User: How can a nanobody cover exposed hydrophobic side chains while accommodating the charged groups among them? That is the problem at this site on a FaeA/PapI family transcriptional regulator from Escherichia coli.

Target: MIEREIINWMILQRENNGIVLLSTRDIANATNITIYQARGHLENLLRAGVIDRTPAARGTPVLWFLI

Starting nanobody: EVQLVESGGGLVQPGGSLTLSCAASGSTFTFDYMAWYRQAPGKKRELVAGIYKDGSTIYMDSVKGRFTISRDNAKNSVYLQMNSLRAEDTAVYYCAARSRLSSDPFNVRTYWGQGTLVTVSS

Modelled complex:
Amino acid sequence: MIEREIINWMILQRENNGIVLLSTRDIANATNITIYQARGHLENLLRAGVIDRTPAARGTPVLWFLI
Amino acid sequence: EVQLVESGGGLVQPGGSLTLSCAASGSTFTFDYMAWYRQAPGKKRELVAGIYKDGSTIYMDSVKGRFTISRDNAKNSVYLQMNSLRAEDTAVYYCAARSRLSSDPFNVRTYWGQGTLVTVSS
Repeated sequence: MIEREIINWMILQRENNGIVLLSTRDIANATNITIYQARGHLENLLRAGVIDRTPAARGTPVLWFLI
Repeated sequence: EVQLVESGGGLVQPGGSLTLSCAASGSTFTFDYMAWYRQAPGKKRELVAGIYKDGSTIYMDSVKGRFTISRDNAKNSVYLQMNSLRAEDTAVYYCAARSRLSSDPFNVRTYWGQGTLVTVSS
């Protein structure tokens, strides 16, 4: 299940590398899906309360993080 | 029954400081993640700062260098030191806490406080 793969990869980045904030592109690349597909999954995970995102402040991409 | 209670909001002049506190009651466990969110009139609620059980922190860009989040795991409390306050910081500030209920990362519970008003005005 791709959403569980996303979560597992985010856990590994935090635990192994100390990386908390991850872009949609990083997640798409890590799970071998398109950026469009990744955004859809990340929005589902956001609605489920598993992840959150940074506010859009400067026209930069939103960054996602595990809660 | 878990309850989060915020305190420390109020009226302050631009450039001033406030410390927000949030204490949990009814919990027998340490939360995995605690955070402050804020909601200004006519705007969506947005993350201000978050802090994990291990002390790792997240800040929105506009508050970096001005706000400091901290927590006391033994008391299940989270704090927000707000310095160099600006008019745009005016909002209701909400405490949030999350805990994982099982090994399943989708089995999580989120708790919210009632909010405390911060007004920055001359």

Expert: Each trial probes it by editing the baseline, the best design so far. Structures and binding outcomes alike are computer predictions based on a modelled interface, not measurements. Numbering is sequential along each chain, with no antibody scheme.

User: What does D54→G/I58→N do? In the binder's CDR2, D54 has no steady contact, while I58 rests against target V20, L21 and F65.

Expert: The pair is predicted to bind worse, and no reliable pose emerges. Polar asparagine may suit that hydrophobic patch poorly, but the glycine could also be responsible.

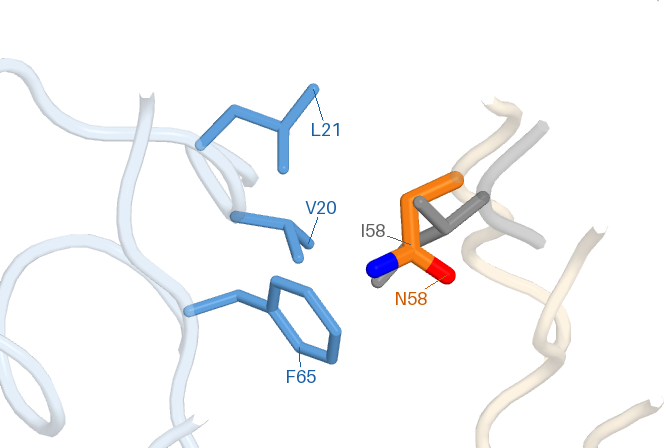
I58→N near target V20, L21 and F65, with the old side chain gray, the new one orange and target residues blue. Here and below, any dashes link polar atoms that lie close in one sampled model; a bond that most other predictions lack is treated as absent in the text.

User: And Y52→F? This CDR2 tyrosine touches target R14, V20, L66 and I67, and hydrogen-bonds to the L66 backbone.

Expert: It is expected to enhance affinity and joins the baseline. Phenylalanine contacts target R14, V20, F65 and I67. Elsewhere, binder F106 gains target E3, and binder I58 loses target V20. Without its hydroxyl, the ring may settle more easily against the hydrophobic surface.

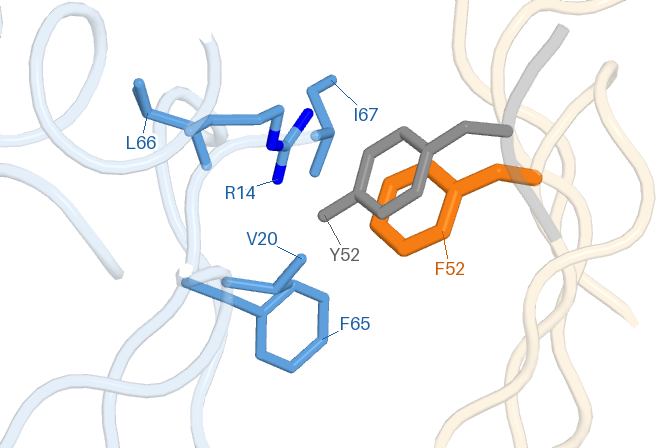
Y52→F among target R14, V20, F65, L66 and I67.

User: In CDR3, R98 forms a salt bridge with target D52, hydrogen-bonds to the G49 backbone and touches I67. What about R98→Y?

Expert: Predicted binding is about the same, so arginine stays. Tyrosine keeps target I67, while binder F106 loses target I7. The arginine's polar contacts appear dispensable in this baseline.

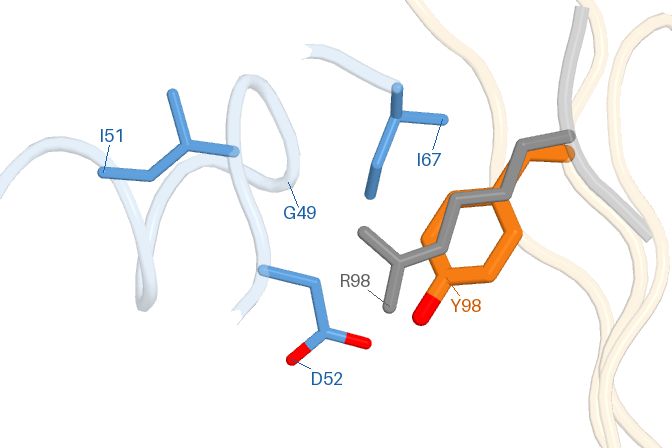
R98→Y beside target G49, I51, D52 and I67.

User: What if R98→G removes that same side chain altogether?

Expert: Expected affinity again hardly changes, and the baseline stands. Glycine only grazes target I67, which binder F52 loses. Binder I58 regains target V20, and binder R100 approaches the like charge of target R14. The contacts don't explain why so large a deletion is tolerated.

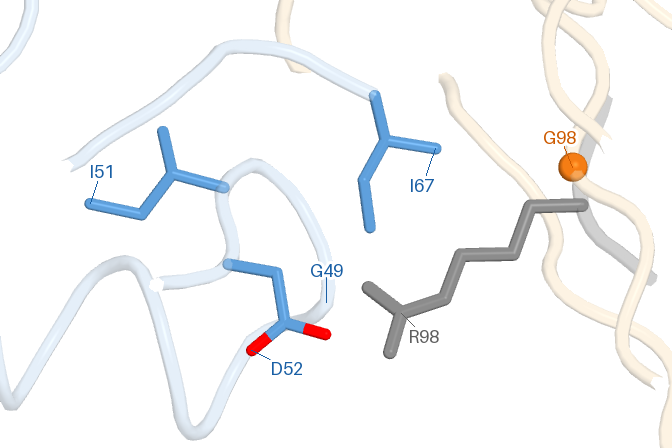
R98→G beside target G49, I51, D52 and I67.

User: How about R98→S/R100→S? R98 has those same partners, and R100 just brushes target L66 and I67.

Expert: This is a far poorer predicted binder, with no dependable pose. Losing two positive charges may matter, or the loop may change shape, but neither edit can be singled out.

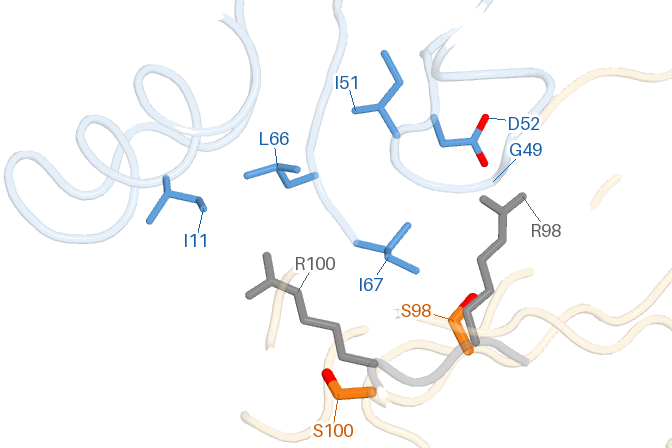
R98→S/R100→S laid onto the earlier design's pose, with target I11, G49, I51, D52, L66 and I67.

User: D104 in CDR3 makes a salt bridge with target R4. What happens with D104→E?

Expert: It is predicted to impair binding severely, and the complex cannot be placed with confidence. The charge is unchanged, which suggests that aspartate's shorter reach or its effect on loop shape matters.

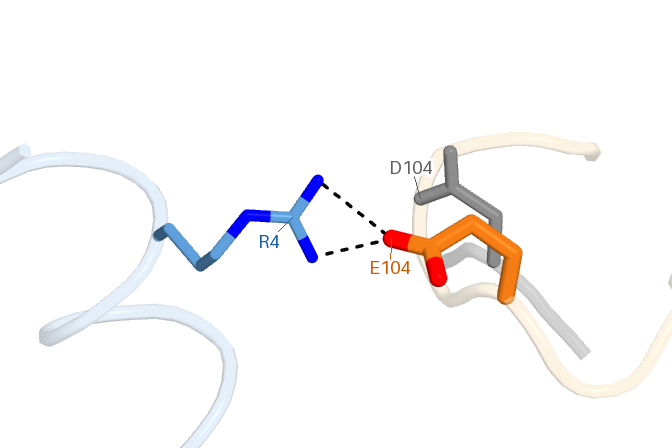
D104→E near target R4.

User: What of Y59→S/N107→D? Y59 in CDR2 lightly touches target T54, and N107 in CDR3 has no steady partner.

Expert: The variant is predicted to bind better, and both edits are carried forward. S59 still skims target T54 and D107 has no lasting contact, but binder Y33 gains a hydrogen bond to target D52. The benefit may be indirect, and it cannot be assigned to either edit.

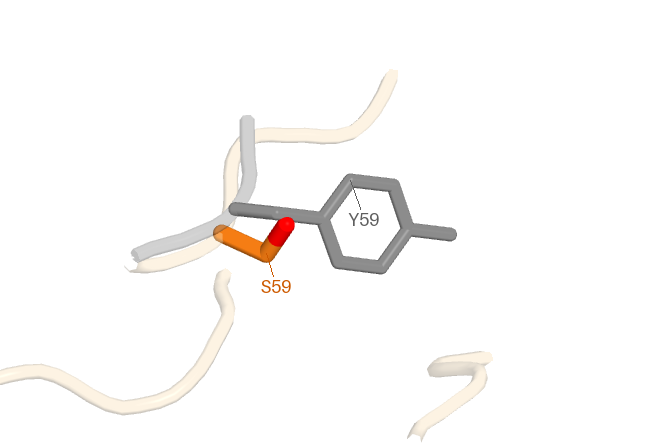
Y59→S, with no target residue close enough to draw.

User: Binder F52 now lies against target F65 and I67. What does the reversal F52→Y do?

Expert: It leaves predicted affinity essentially level, so phenylalanine remains. Tyrosine touches target I67 and hydrogen-bonds to R14 and the L66 backbone. Those bonds may offset the lost F65 contact, so phenylalanine's earlier advantage seems to depend on context.

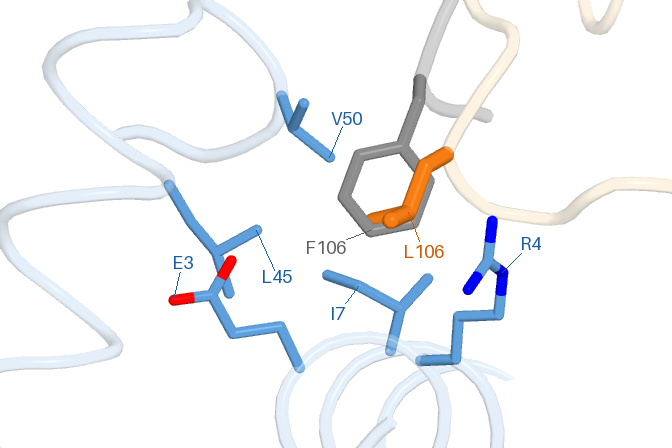
F106→L among target E3, R4, I7, L45 and V50.

User: That reversal comes after another trial on the same baseline, Y33→G/F106→L. Y33 in CDR1 bonds to target D52 and touches F65 and I67, while F106 in CDR3 nestles among target E3, R4, I7, L45 and V50. How does that pair fare?

Expert: It is expected to reduce affinity greatly, and no trustworthy pose results. Removing two aromatic rings probably strips packing from two patches at once, though their shares are unknown.

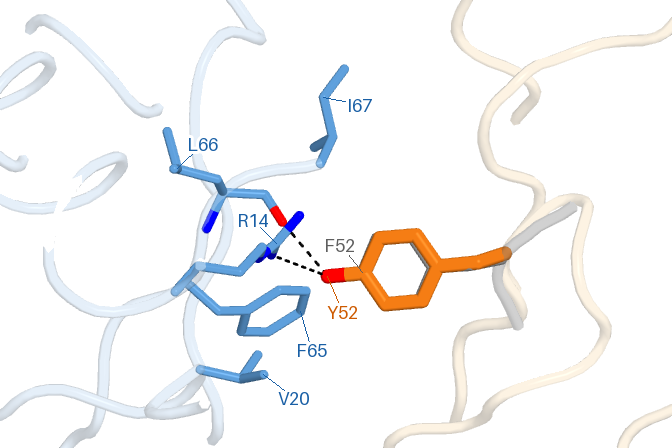
F52→Y among target R14, V20, F65, L66 and I67.

User: And R98→S alone? The arginine still engages target G49, D52 and I67.

Expert: It is predicted to bind far worse. Serine scarcely reaches target I67, and binder Y33 loses its bond to target D52. Binder E46 leaves target P55, binder F52 trades target I67 for V20, and binder P105 gains target I11. Since glycine is tolerated in the earlier baseline, arginine may matter more in this one, perhaps by supporting the Y33 bond.

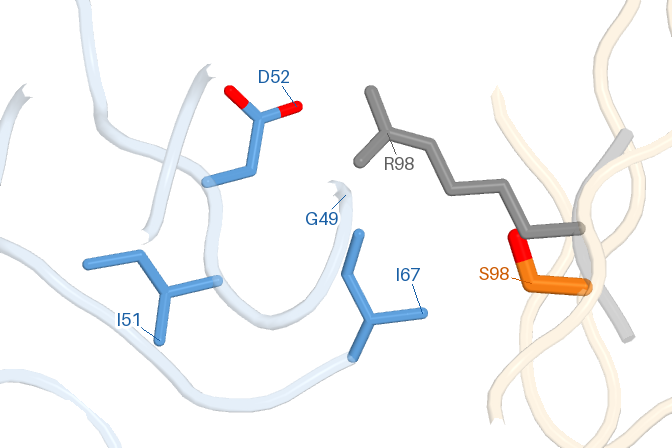
R98→S beside target G49, I51, D52 and I67.

User: What about Y33→F/I58→L? Y33 bonds to target D52 and touches F65 and I67, and I58 contacts target L21 and F65.

Expert: The result is a much poorer predicted binder. F33 keeps the packing but cannot make the hydrogen bond, and L58 retains only target F65. Binder F52 gains target V20, while binder F106 loses target I7. The missing hydroxyl, the altered branching or both could account for it.

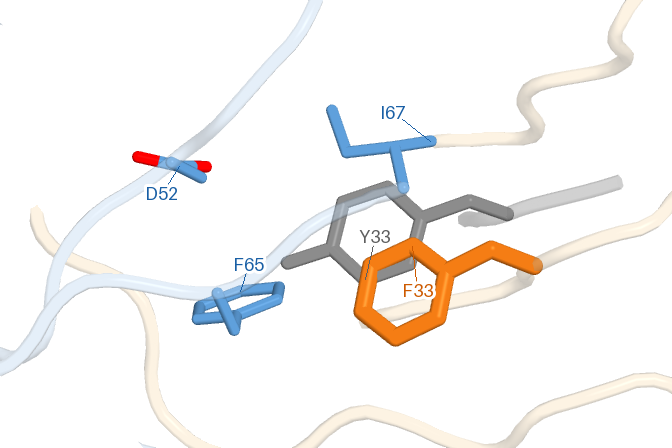
Y33→F beside target D52, F65 and I67.

User: How does R98→L fare, replacing the arginine that meets target G49, D52 and I67?

Expert: It is expected to reduce affinity sharply. Leucine keeps target I67 but makes neither polar contact, and binder Y33 again loses its bond to target D52. As with serine, this suggests that the current baseline relies on a polar network around that aspartate.

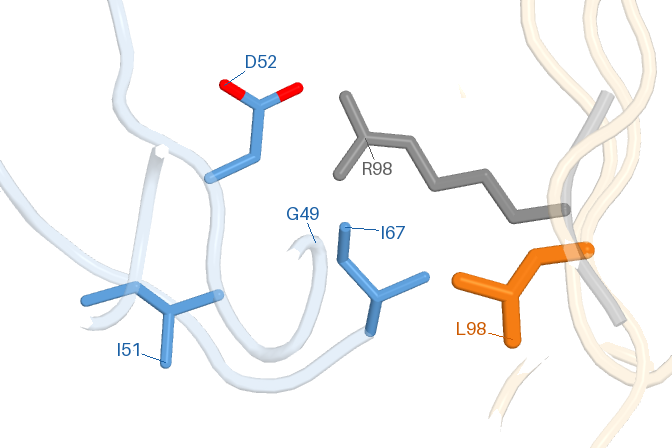
R98→L beside target G49, I51, D52 and I67.

User: Next door in CDR3, S99 has no steady target contact. What does S99→L do?

Expert: It is predicted to improve binding and enters the baseline. Leucine has no steady partner either, so the contacts don't explain the gain. An effect on loop conformation is possible.

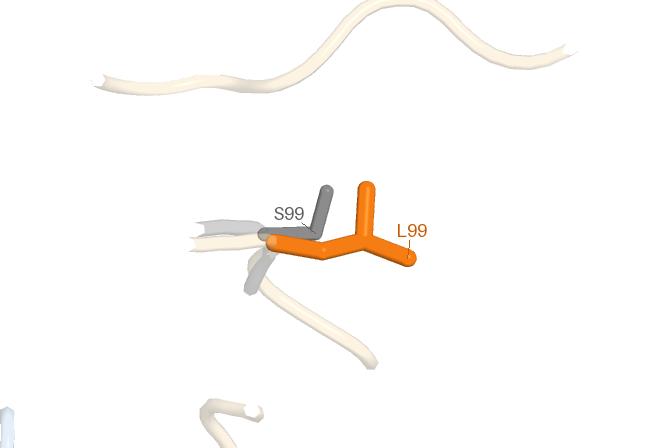
S99→L, with no target residue near enough to show.

User: And Y33→M/F52→Y? Both old rings touch target F65 and I67, and Y33 also bonds to target D52.

Expert: Together they are predicted to bind much worse. M33 keeps only target F65, while Y52 touches target R14 and V20 and bonds to the L66 backbone. Binder I58 gains target V20, but binder R98 loses its bond to target G49, and binder V108 leaves target G49 and V50. F52→Y alone is neutral in the preceding baseline, which points toward the methionine as the likelier cause.

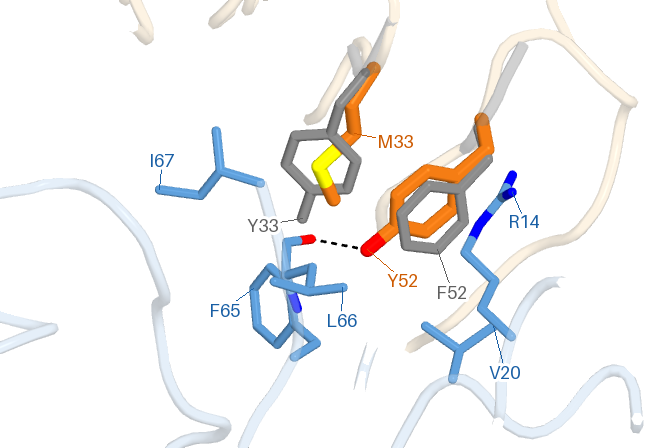
Y33→M/F52→Y, with the old binder laid onto the new pose, near target R14, V20, F65, L66 and I67.

User: What about Y33→F/D104→T? Y33 has those same partners, and D104 pairs with target R4.

Expert: This is predicted to impair binding greatly. F33 stays against target F65 and I67 without the D52 bond, and T104 finds no steady partner. Binder R98 and V108 lose their interactions with target G49, and binder F106 loses target E3, though binder F52 gains target V20. Both edits remove a polar link, so both may contribute.

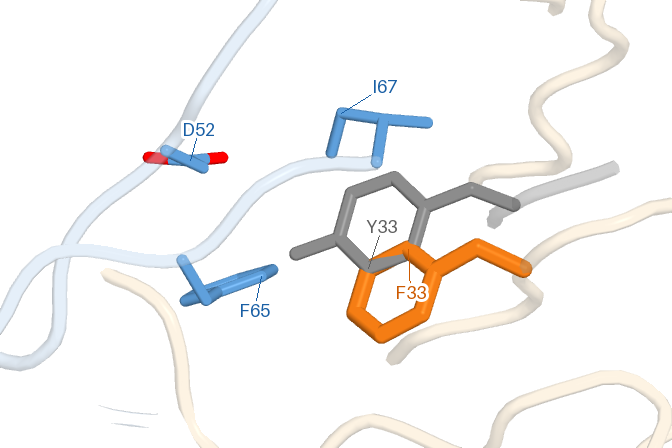
Y33→F with target D52, F65 and I67.

User: And D104→N, at that same salt bridge with target R4?

Expert: It is a poorer predicted binder. Asparagine makes no stable contact, binder F106 loses target E3, and binder V108 loses target V50. Asparagine keeps roughly the size and glutamate keeps the charge, yet both fall short, so this position appears to need the two together.

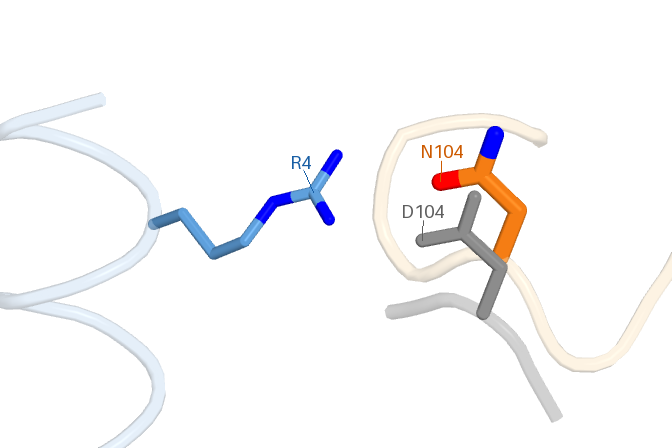
D104→N near target R4.

User: Which design comes out best, and what does this target want from a binder?

Expert: The best carries Y52→F/Y59→S/S99→L/N107→D. It has a confidently modelled interface and is predicted to bind far better than the start.

Final nanobody: EVQLVESGGGLVQPGGSLTLSCAASGSTFTFDYMAWYRQAPGKKRELVAGIFKDGSTISMDSVKGRFTISRDNAKNSVYLQMNSLRAEDTAVYYCAARLRLSSDPFDVRTYWGQGTLVTVSS

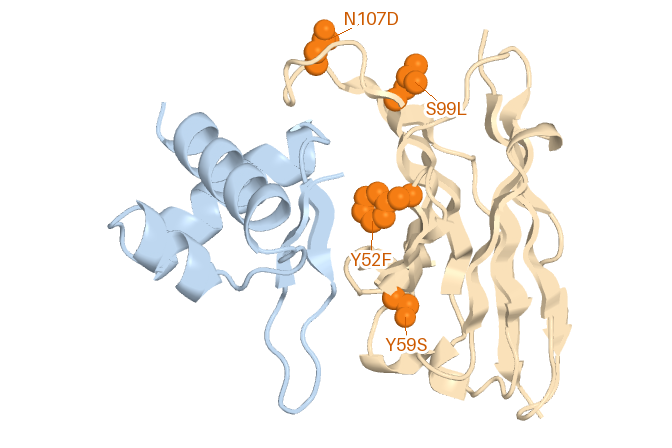
The final complex, with the target pale blue, the binder pale orange and side chains that differ from the start as orange spheres.

The predictions favor hydrophobic packing bordered by well-matched polar partners. Aromatic rings at binder positions 33 and 52 cover target F65 and I67, with binder I58 against target L21 and F65. In CDR3, F106 sits among target E3, R4, I7, L45 and V50, supported by binder P105 and V108. Target D52 takes hydrogen bonds from binder Y33 and Y37 and a salt bridge from binder R98, while target R4 is best served by aspartate at binder position 104. Framework residues E46, L47, M60 and D61 extend the interface, though no trial tests them.

The predictions also favor keeping binder L99 and the S59/D107 pair, despite their scant contact. They argue against lengthening or neutralizing D104, and against serine or leucine at 98. Replacing binder Y33, I58 or F106 looks risky too, although that evidence comes only from paired edits.